The surface covered by this nanobody ran from a row of strands, across neighboring loops and onto a helical face, mixing greasy side chains with charged groups and exposed backbone. It belonged to a DUF6968 domain-containing protein from Oxalobacteraceae. Every structure and binding effect here was computed, and would need confirming by experiment.

The target sequence: MKIENPTIIATEEIIWLREDGDEILIQANVGKPYEQVGAWACPAALIGVDGRYPDIVGGSSMQALHLAIRLIRQRLEHLIDAGEVLLYRNDRNCRWDLDSLNTSFGLG

The starting nanobody: EVQLVESGGGLVQPGGSLRLSCTTSTSLSNVIVIGWYRQAPGKQRELVASISYGGRKYYADSMKGRFTISRDNARNTVFLEMNNLTTEDTAVYYCNADVLEAFRGPVDYWGQGTQVTVSS

A model of the two together, with the target as the first chain:
Amino acid sequence: MKIENPTIIATEEIIWLREDGDEILIQANVGKPYEQVGAWACPAALIGVDGRYPDIVGGSSMQALHLAIRLIRQRLEHLIDAGEVLLYRNDRNCRWDLDSLNTSFGLG
Amino acid sequence: EVQLVESGGGLVQPGGSLRLSCTTSTSLSNVIVIGWYRQAPGKQRELVASISYGGRKYYADSMKGRFTISRDNARNTVFLEMNNLTTEDTAVYYCNADVLEAFRGPVDYWGQGTQVTVSS
């Protein structure tokens, strides 16, 4: 399920430098968790890579939020492990690596 | 528990073609990313190709232009078309998927693998 017009509460912007020199702006978005019957759900997206995910279901607002962030981190890690070049938007000389993923998104 | 079942492997001559299939026991609408890895004897498992939730396809550089990944959502199946095969493509090919599960988030699943052998 995807809630209409989610309130975005956190964003990370990442430059994906392609082999052909093309740049894709990745937007990692997390929305405000909301209550469902017997559960919580958290909007999440990785625009430029996977698009908007189904809202992430957890047993609490905290768990739904945590699982949403963990999904985003995992997908960014997949790109890094595949050899893709991910740059900081505010410092094109700085690359994302596993240490920066852990700092910004937590341990996987 | 989600099951991934590969098929389509076998013996083929250099220059030949094969199509691998991977059928999931869950709807592809629950799959964040699905694709193929391969592992040759004595080598590390490597990504071959994948297709993301939004439909973006990824190919490792060495497969680019020779391999095509596609999906059929109605049949919960992902295909790998492999063309112009060489002996260096000999490996076990594994289906891999990250499935979004309620209360768990993304959960990683692997198939049992299917052997592809390219020889004269």

Residues were numbered sequentially along each chain, without an antibody numbering scheme.

## Design 1: F103Y

Here's the takeaway for F103Y: predicted binding held steady. In the binder's CDR3, Phe103 lay against target Ala39, Val57, Gly58 and Gly59, with a backbone-to-backbone hydrogen bond to Val57. Tyrosine did the same, so its hydroxyl apparently added little. The starting sequence remained the current lead.

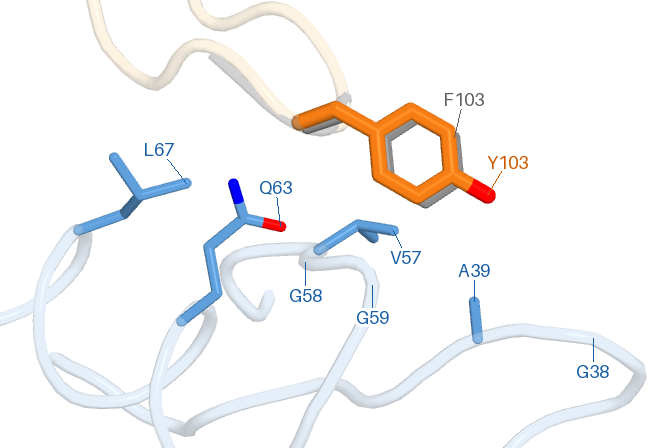
F103Y near target Ala39, Val57, Gly58 and Gly59, with the old side chain gray, the new one orange and target residues blue. In every panel, a dashed line is a polar contact in that particular model; the description keeps to bonds found in a majority of the models.

## Design 2: D98G

D98G on the target: a probable wash. Asp98, in CDR3, only grazed target Gln74 and His78, and glycine made no lasting contact. There seemed little to lose, and the change was set aside.

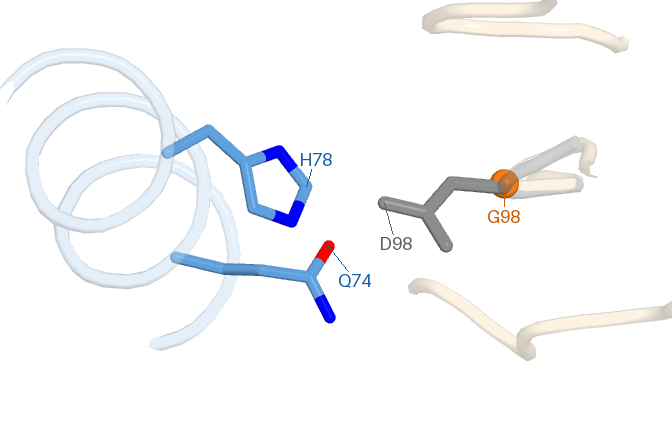
D98G beside target Gln74 and His78.

## Design 3: G54R

For binding to the target, G54R was predicted to be harmful. The backbone of CDR2's Gly54 had hydrogen-bonded to that of target Asp50. Arginine bonded instead to target Arg52's backbone and brought its positive charge near target Lys2, while binder Ser52 lost its bond to target Val49. A side chain here probably disturbed a close fit, so glycine stayed.

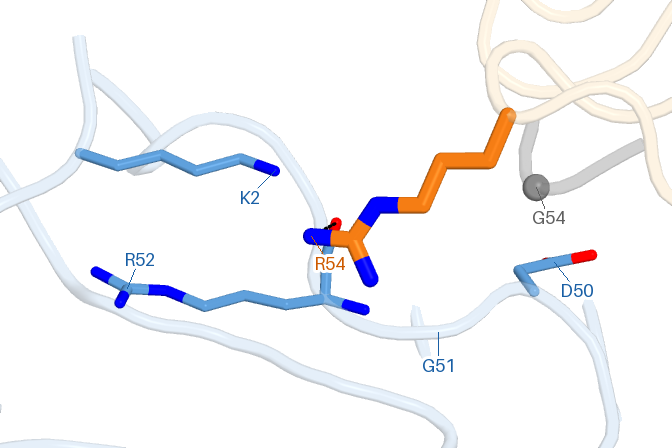
G54R with target Lys2, Asp50 and Arg52.

## Design 4: S52L

Against the current lead, S52L likely won on binding. Ser52, in CDR2, had hydrogen-bonded to target Val49's backbone, whereas leucine merely brushed target Val49, Asp50 and His78. The benefit may have come from the loop resettling: binder Tyr53 now rested against target Asp50 and Tyr53, and binder Asp61 no longer sat near the like-charged target Glu19. Leu52 was carried forward.

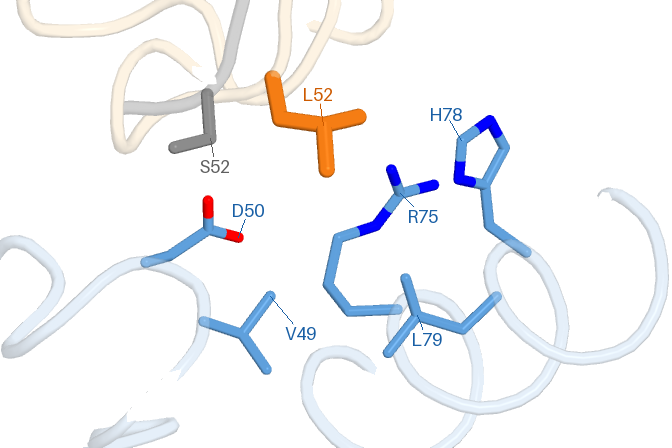
S52L among target Val49, Asp50 and His78.

## Design 5: F103Y

Here's the takeaway for F103Y alongside Leu52: computed binding stayed about level. Tyrosine kept phenylalanine's contacts and added a hydrogen bond from its backbone to target Gln63, without evident benefit. The current lead kept Phe103.

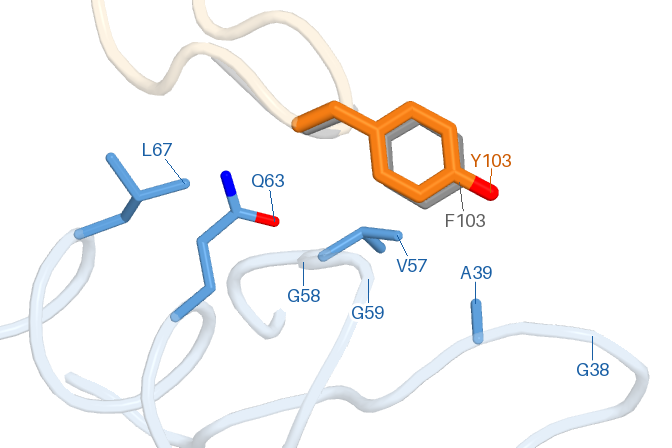
F103Y with target Ala39, Val57 and Gln63.

## Design 6: G54L

G54L on the target: a probable impairment, and a large one. Gly54's backbone bond to target Asp50 vanished, and leucine found no stable contact. The binder also lost its Tyr53 contact with target Tyr53 and its Tyr58 bond to target Glu84. With both a charged and a greasy replacement faring poorly, the turn presumably needed glycine's smallness or backbone freedom.

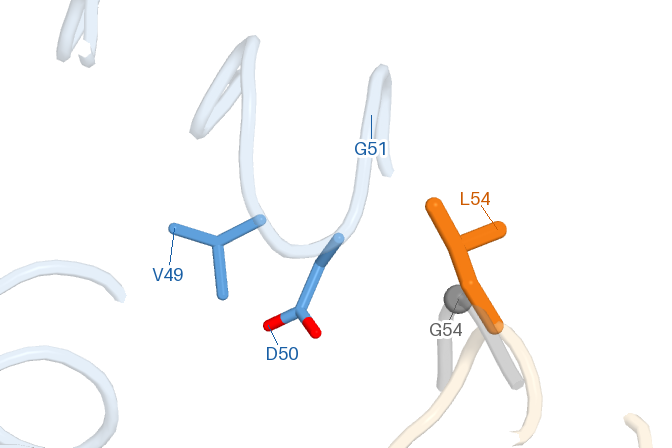
G54L beside target Val49, Asp50 and Gly51.

## Design 7: P106Q

For binding to the target, P106Q was modelled as detrimental. Pro106, in CDR3, sat against Leu71 and Gln74 on the target's helical face. Glutamine held only Leu71, and farther off, binder Gly54 lost its bond to target Asp50. Proline's rigid ring may have helped shape the loop, and it was retained.

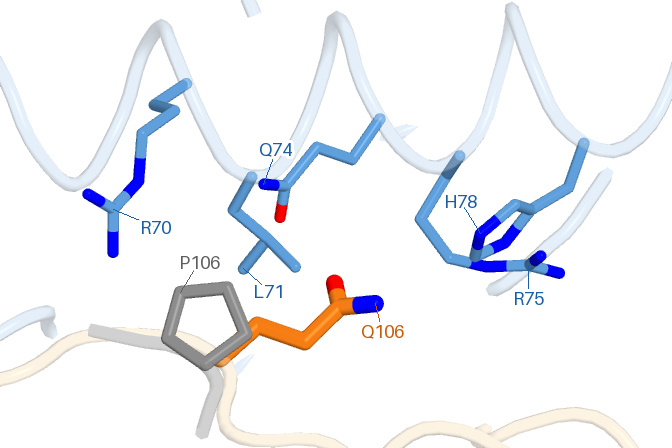
P106Q near target Leu71 and Gln74.

## Design 8: V33Y, A102W, R104V

Against the current lead, V33Y, A102W and R104V together likely lost on binding by a wide margin. Yet each position kept its target partner: Tyr33 in CDR1 met Arg75, while in CDR3, Trp102 met Val57 and Val104's backbone bonded to Arg70. The contacts did not explain the drop, and no single change could be blamed. All were discarded.

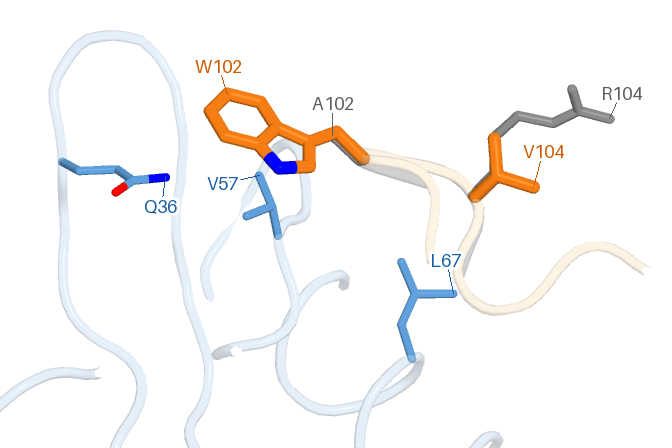
R104V and A102W with target Gln36, Val57 and Leu67.

## Design 9: I32V, R56F, F103Y

Here's the takeaway for I32V, R56F and F103Y: predicted binding improved. In CDR1, Val32 kept isoleucine's contacts with target Tyr53, Leu71 and Arg75, and Tyr103 matched phenylalanine's. In CDR2, Arg56 had touched target Trp16 but stood near the likewise positive Arg18. Phenylalanine removed that charge and covered target Trp16 and Val49. This was a plausible source of the gain, though never tested alone. All three entered the current lead.

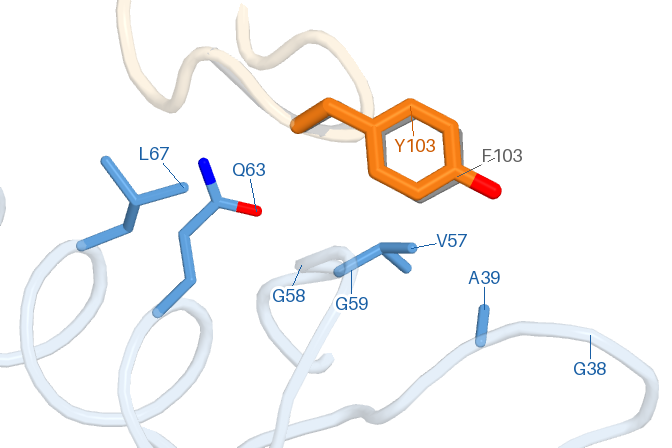
F103Y with target Ala39, Val57, Gly58 and Gly59.

## Design 10: P106A

P106A on the target: a probable setback. Where proline had nestled against target Leu71 and Gln74, alanine only skimmed those residues and Arg70. A smaller replacement had now suffered as a longer one did, suggesting that the ring's shape or stiffness mattered. Proline stayed.

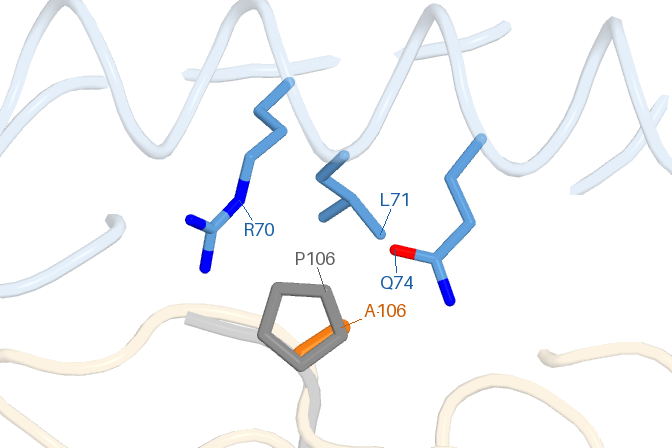
P106A near target Arg70, Leu71 and Gln74.

## Design 11: S29N

For binding to the target, S29N was predicted to be inconsequential. This CDR1 position lay at the rim, where serine and asparagine alike made only glancing contact with target Pro54. The current lead kept serine.

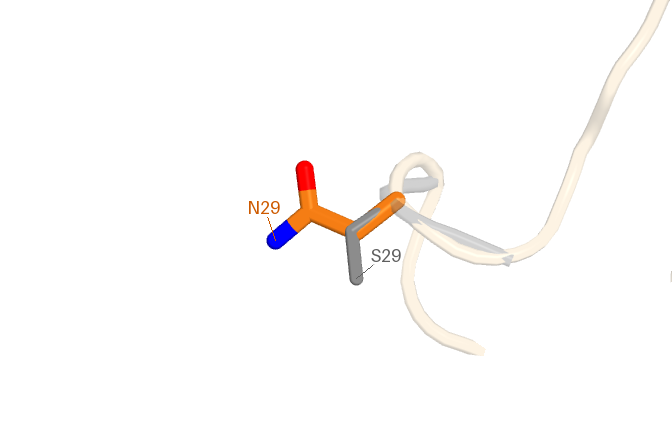
S29N, with no target residue close enough to be drawn.

## Design 12: Y58F

Against the current lead, Y58F likely tied on binding. Tyr58, in CDR2, leaned on target Leu79, Ala82 and Glu84, hydrogen-bonding to the last. Phenylalanine gave up that bond, kept the packing and reached target Trp16. The hydroxyl therefore looked dispensable, though the change was not adopted.

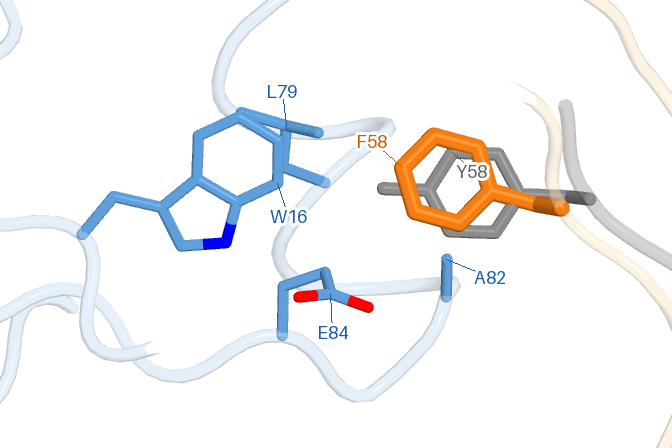
Y58F among target Trp16, Leu79, Ala82 and Glu84.

## Design 13: S29V, Y58R, Y103N

Here's the takeaway for S29V, Y58R and Y103N: predicted binding deteriorated sharply. Val29 remained peripheral. Of tyrosine's target partners, Arg58 kept only Ala82. Asn103 preserved the backbone bond to target Val57 and added a bond to Gly59's backbone, but lost the packing against Ala39, Val57 and Gly59. Shedding two aromatic rings plausibly cost more than new polar contacts repaid, although their shares could not be separated. The set was dropped.

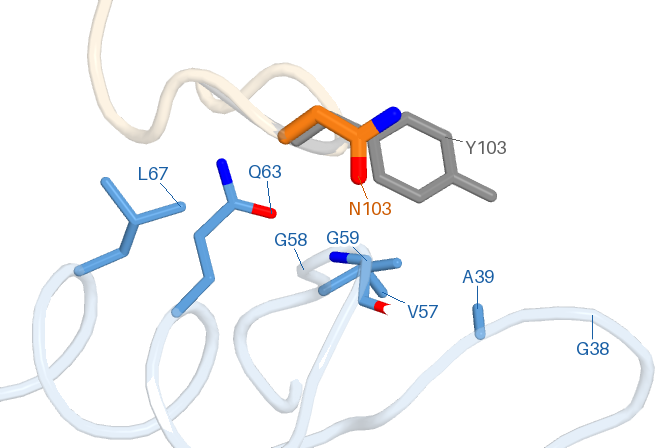
Y103N with target Ala39, Val57, Gly58 and Gly59.

## Design 14: Y53Q, R104V, P106S

Y53Q, R104V and P106S on the target: a probable impairment, and a severe one. Binder Tyr53 had lain across target Asp50, Tyr53 and Pro54, whereas glutamine hardly engaged them. Val104 lost the backbone bond to target Arg70, and Ser106 only brushed target Leu71 and Gln74. CDR2 and CDR3 both seemed to loosen, with no one change isolated as the cause. None was kept.

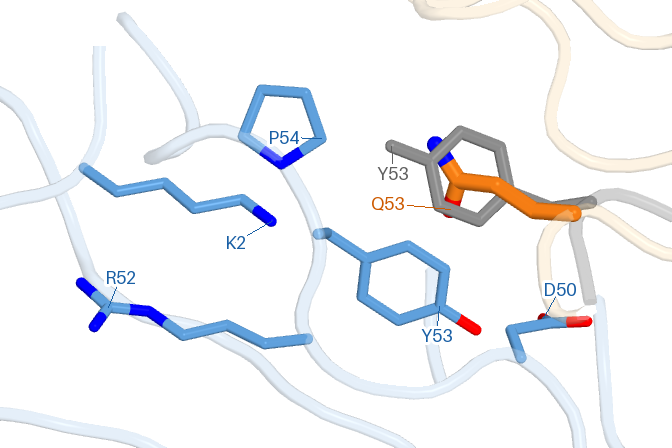
Y53Q near target Asp50, Arg52, Tyr53 and Pro54.

## Design 15: Y58I

For binding to the target, Y58I was predicted to be beneficial. Isoleucine gave up tyrosine's hydrogen bond to target Glu84 and its contact with Ala82, and fitted against Trp16, Leu79 and Glu84. Binder Val33 now reached target His78, and framework Leu47 met target His78 and Ala82. Since phenylalanine had only tied, the smaller, branched side chain perhaps let the binder settle closer to the helix. Ile58 joined the current lead.

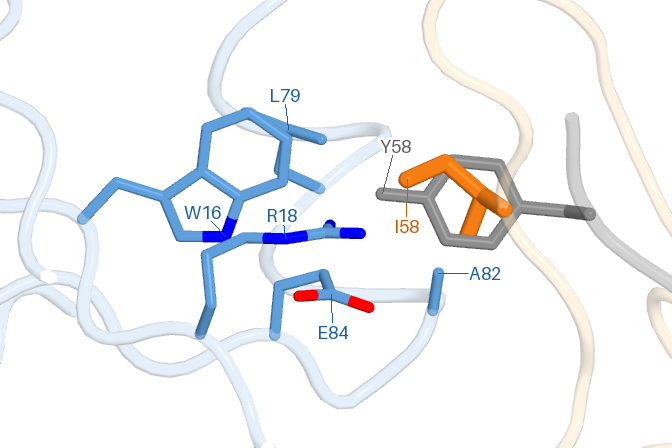
Y58I among target Trp16, Leu79, Ala82 and Glu84.

## Design 16: F56N, I58Y, Y103F

Against the current lead, F56N, I58Y and Y103F likely lost on binding. Phe56 had spanned target Trp16, Arg18, Ile24 and Val49, a patch that asparagine scarcely reached. Tyr58 regained its bond to target Glu84, but the helix contacts of binder Val33 and Leu47 disappeared. Phe103 matched tyrosine's contacts. The CDR2 changes were thus the likelier causes, and the current lead stood.

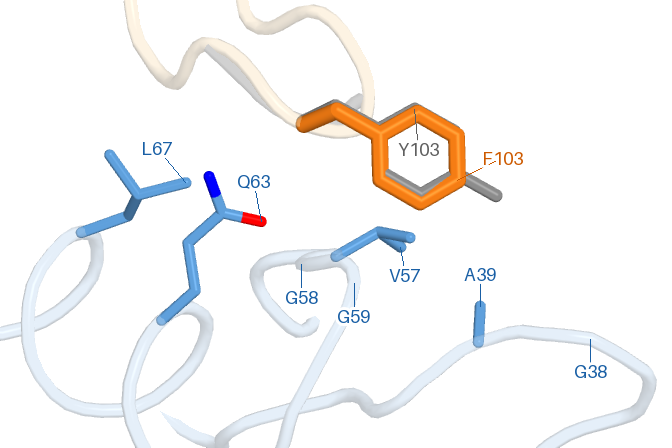
Y103F with target Ala39, Val57, Gly58 and Gly59.

## Design 17: F56L, I58E, P106Y

Here's the takeaway for F56L, I58E and P106Y: predicted binding fell steeply. The complex could not be modelled reliably, so the new contacts were unknown. Glutamate at binder position 58 might have been repelled by target Glu84, and tyrosine lacked proline's stiffness, but these remained conjectures. The changes were rejected.

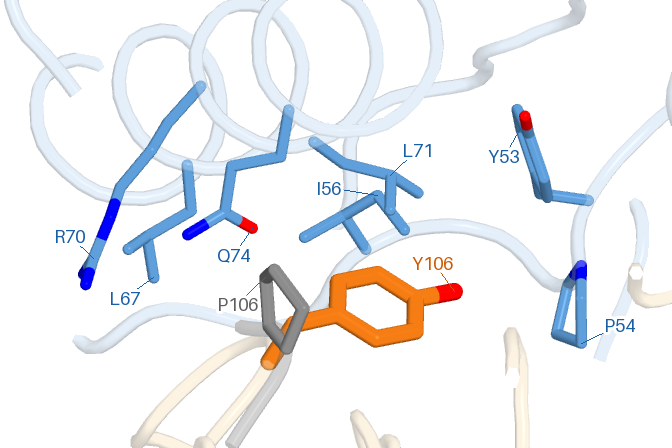
P106Y with target Leu67, Arg70, Leu71 and Gln74.

## What the target wanted

The best overall was design 15, carrying I32V, S52L, R56F, Y58I and F103Y. It had a confidently modelled interface and was predicted to bind far better than the start.

Its sequence: EVQLVESGGGLVQPGGSLRLSCTTSTSLSNVVVIGWYRQAPGKQRELVASILYGGFKIYADSMKGRFTISRDNARNTVFLEMNNLTTEDTAVYYCNADVLEAYRGPVDYWGQGTQVTVSS

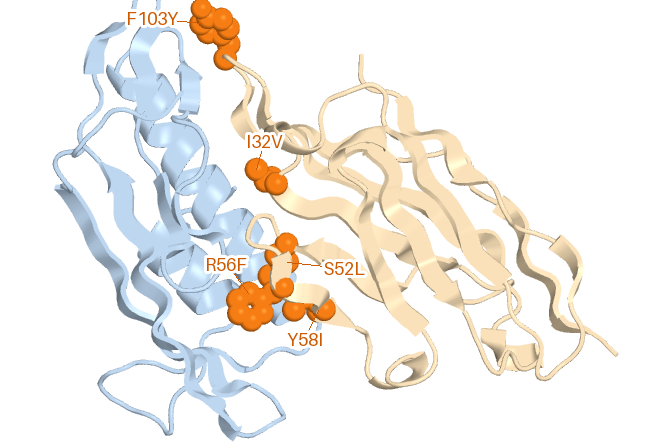
The final complex, with the target pale blue, the binder pale orange and side chains that differ from the start as orange spheres.

In CDR2, the predictions favored leucine at 52, tyrosine at 53 over target Pro54, and glycine at 54 beside target Asp50. They favored nonpolar cover for the patch around target Trp16, supplied by phenylalanine at 56 and isoleucine at 58.

In CDR3, the favored pattern was either phenylalanine or tyrosine at 103, its backbone paired with target Val57, and proline at 106 against target Leu71. Valines at 32 and 33 in CDR1 and framework Leu47 covered more of the helical face.

The predictions argued against adding a side chain at 54, replacing Pro106, or making positions 53, 56, 58 and 103 more polar, although that last warning rested on combined changes. On this surface, they tended to reward close nonpolar fit over extra side-chain hydrogen bonds.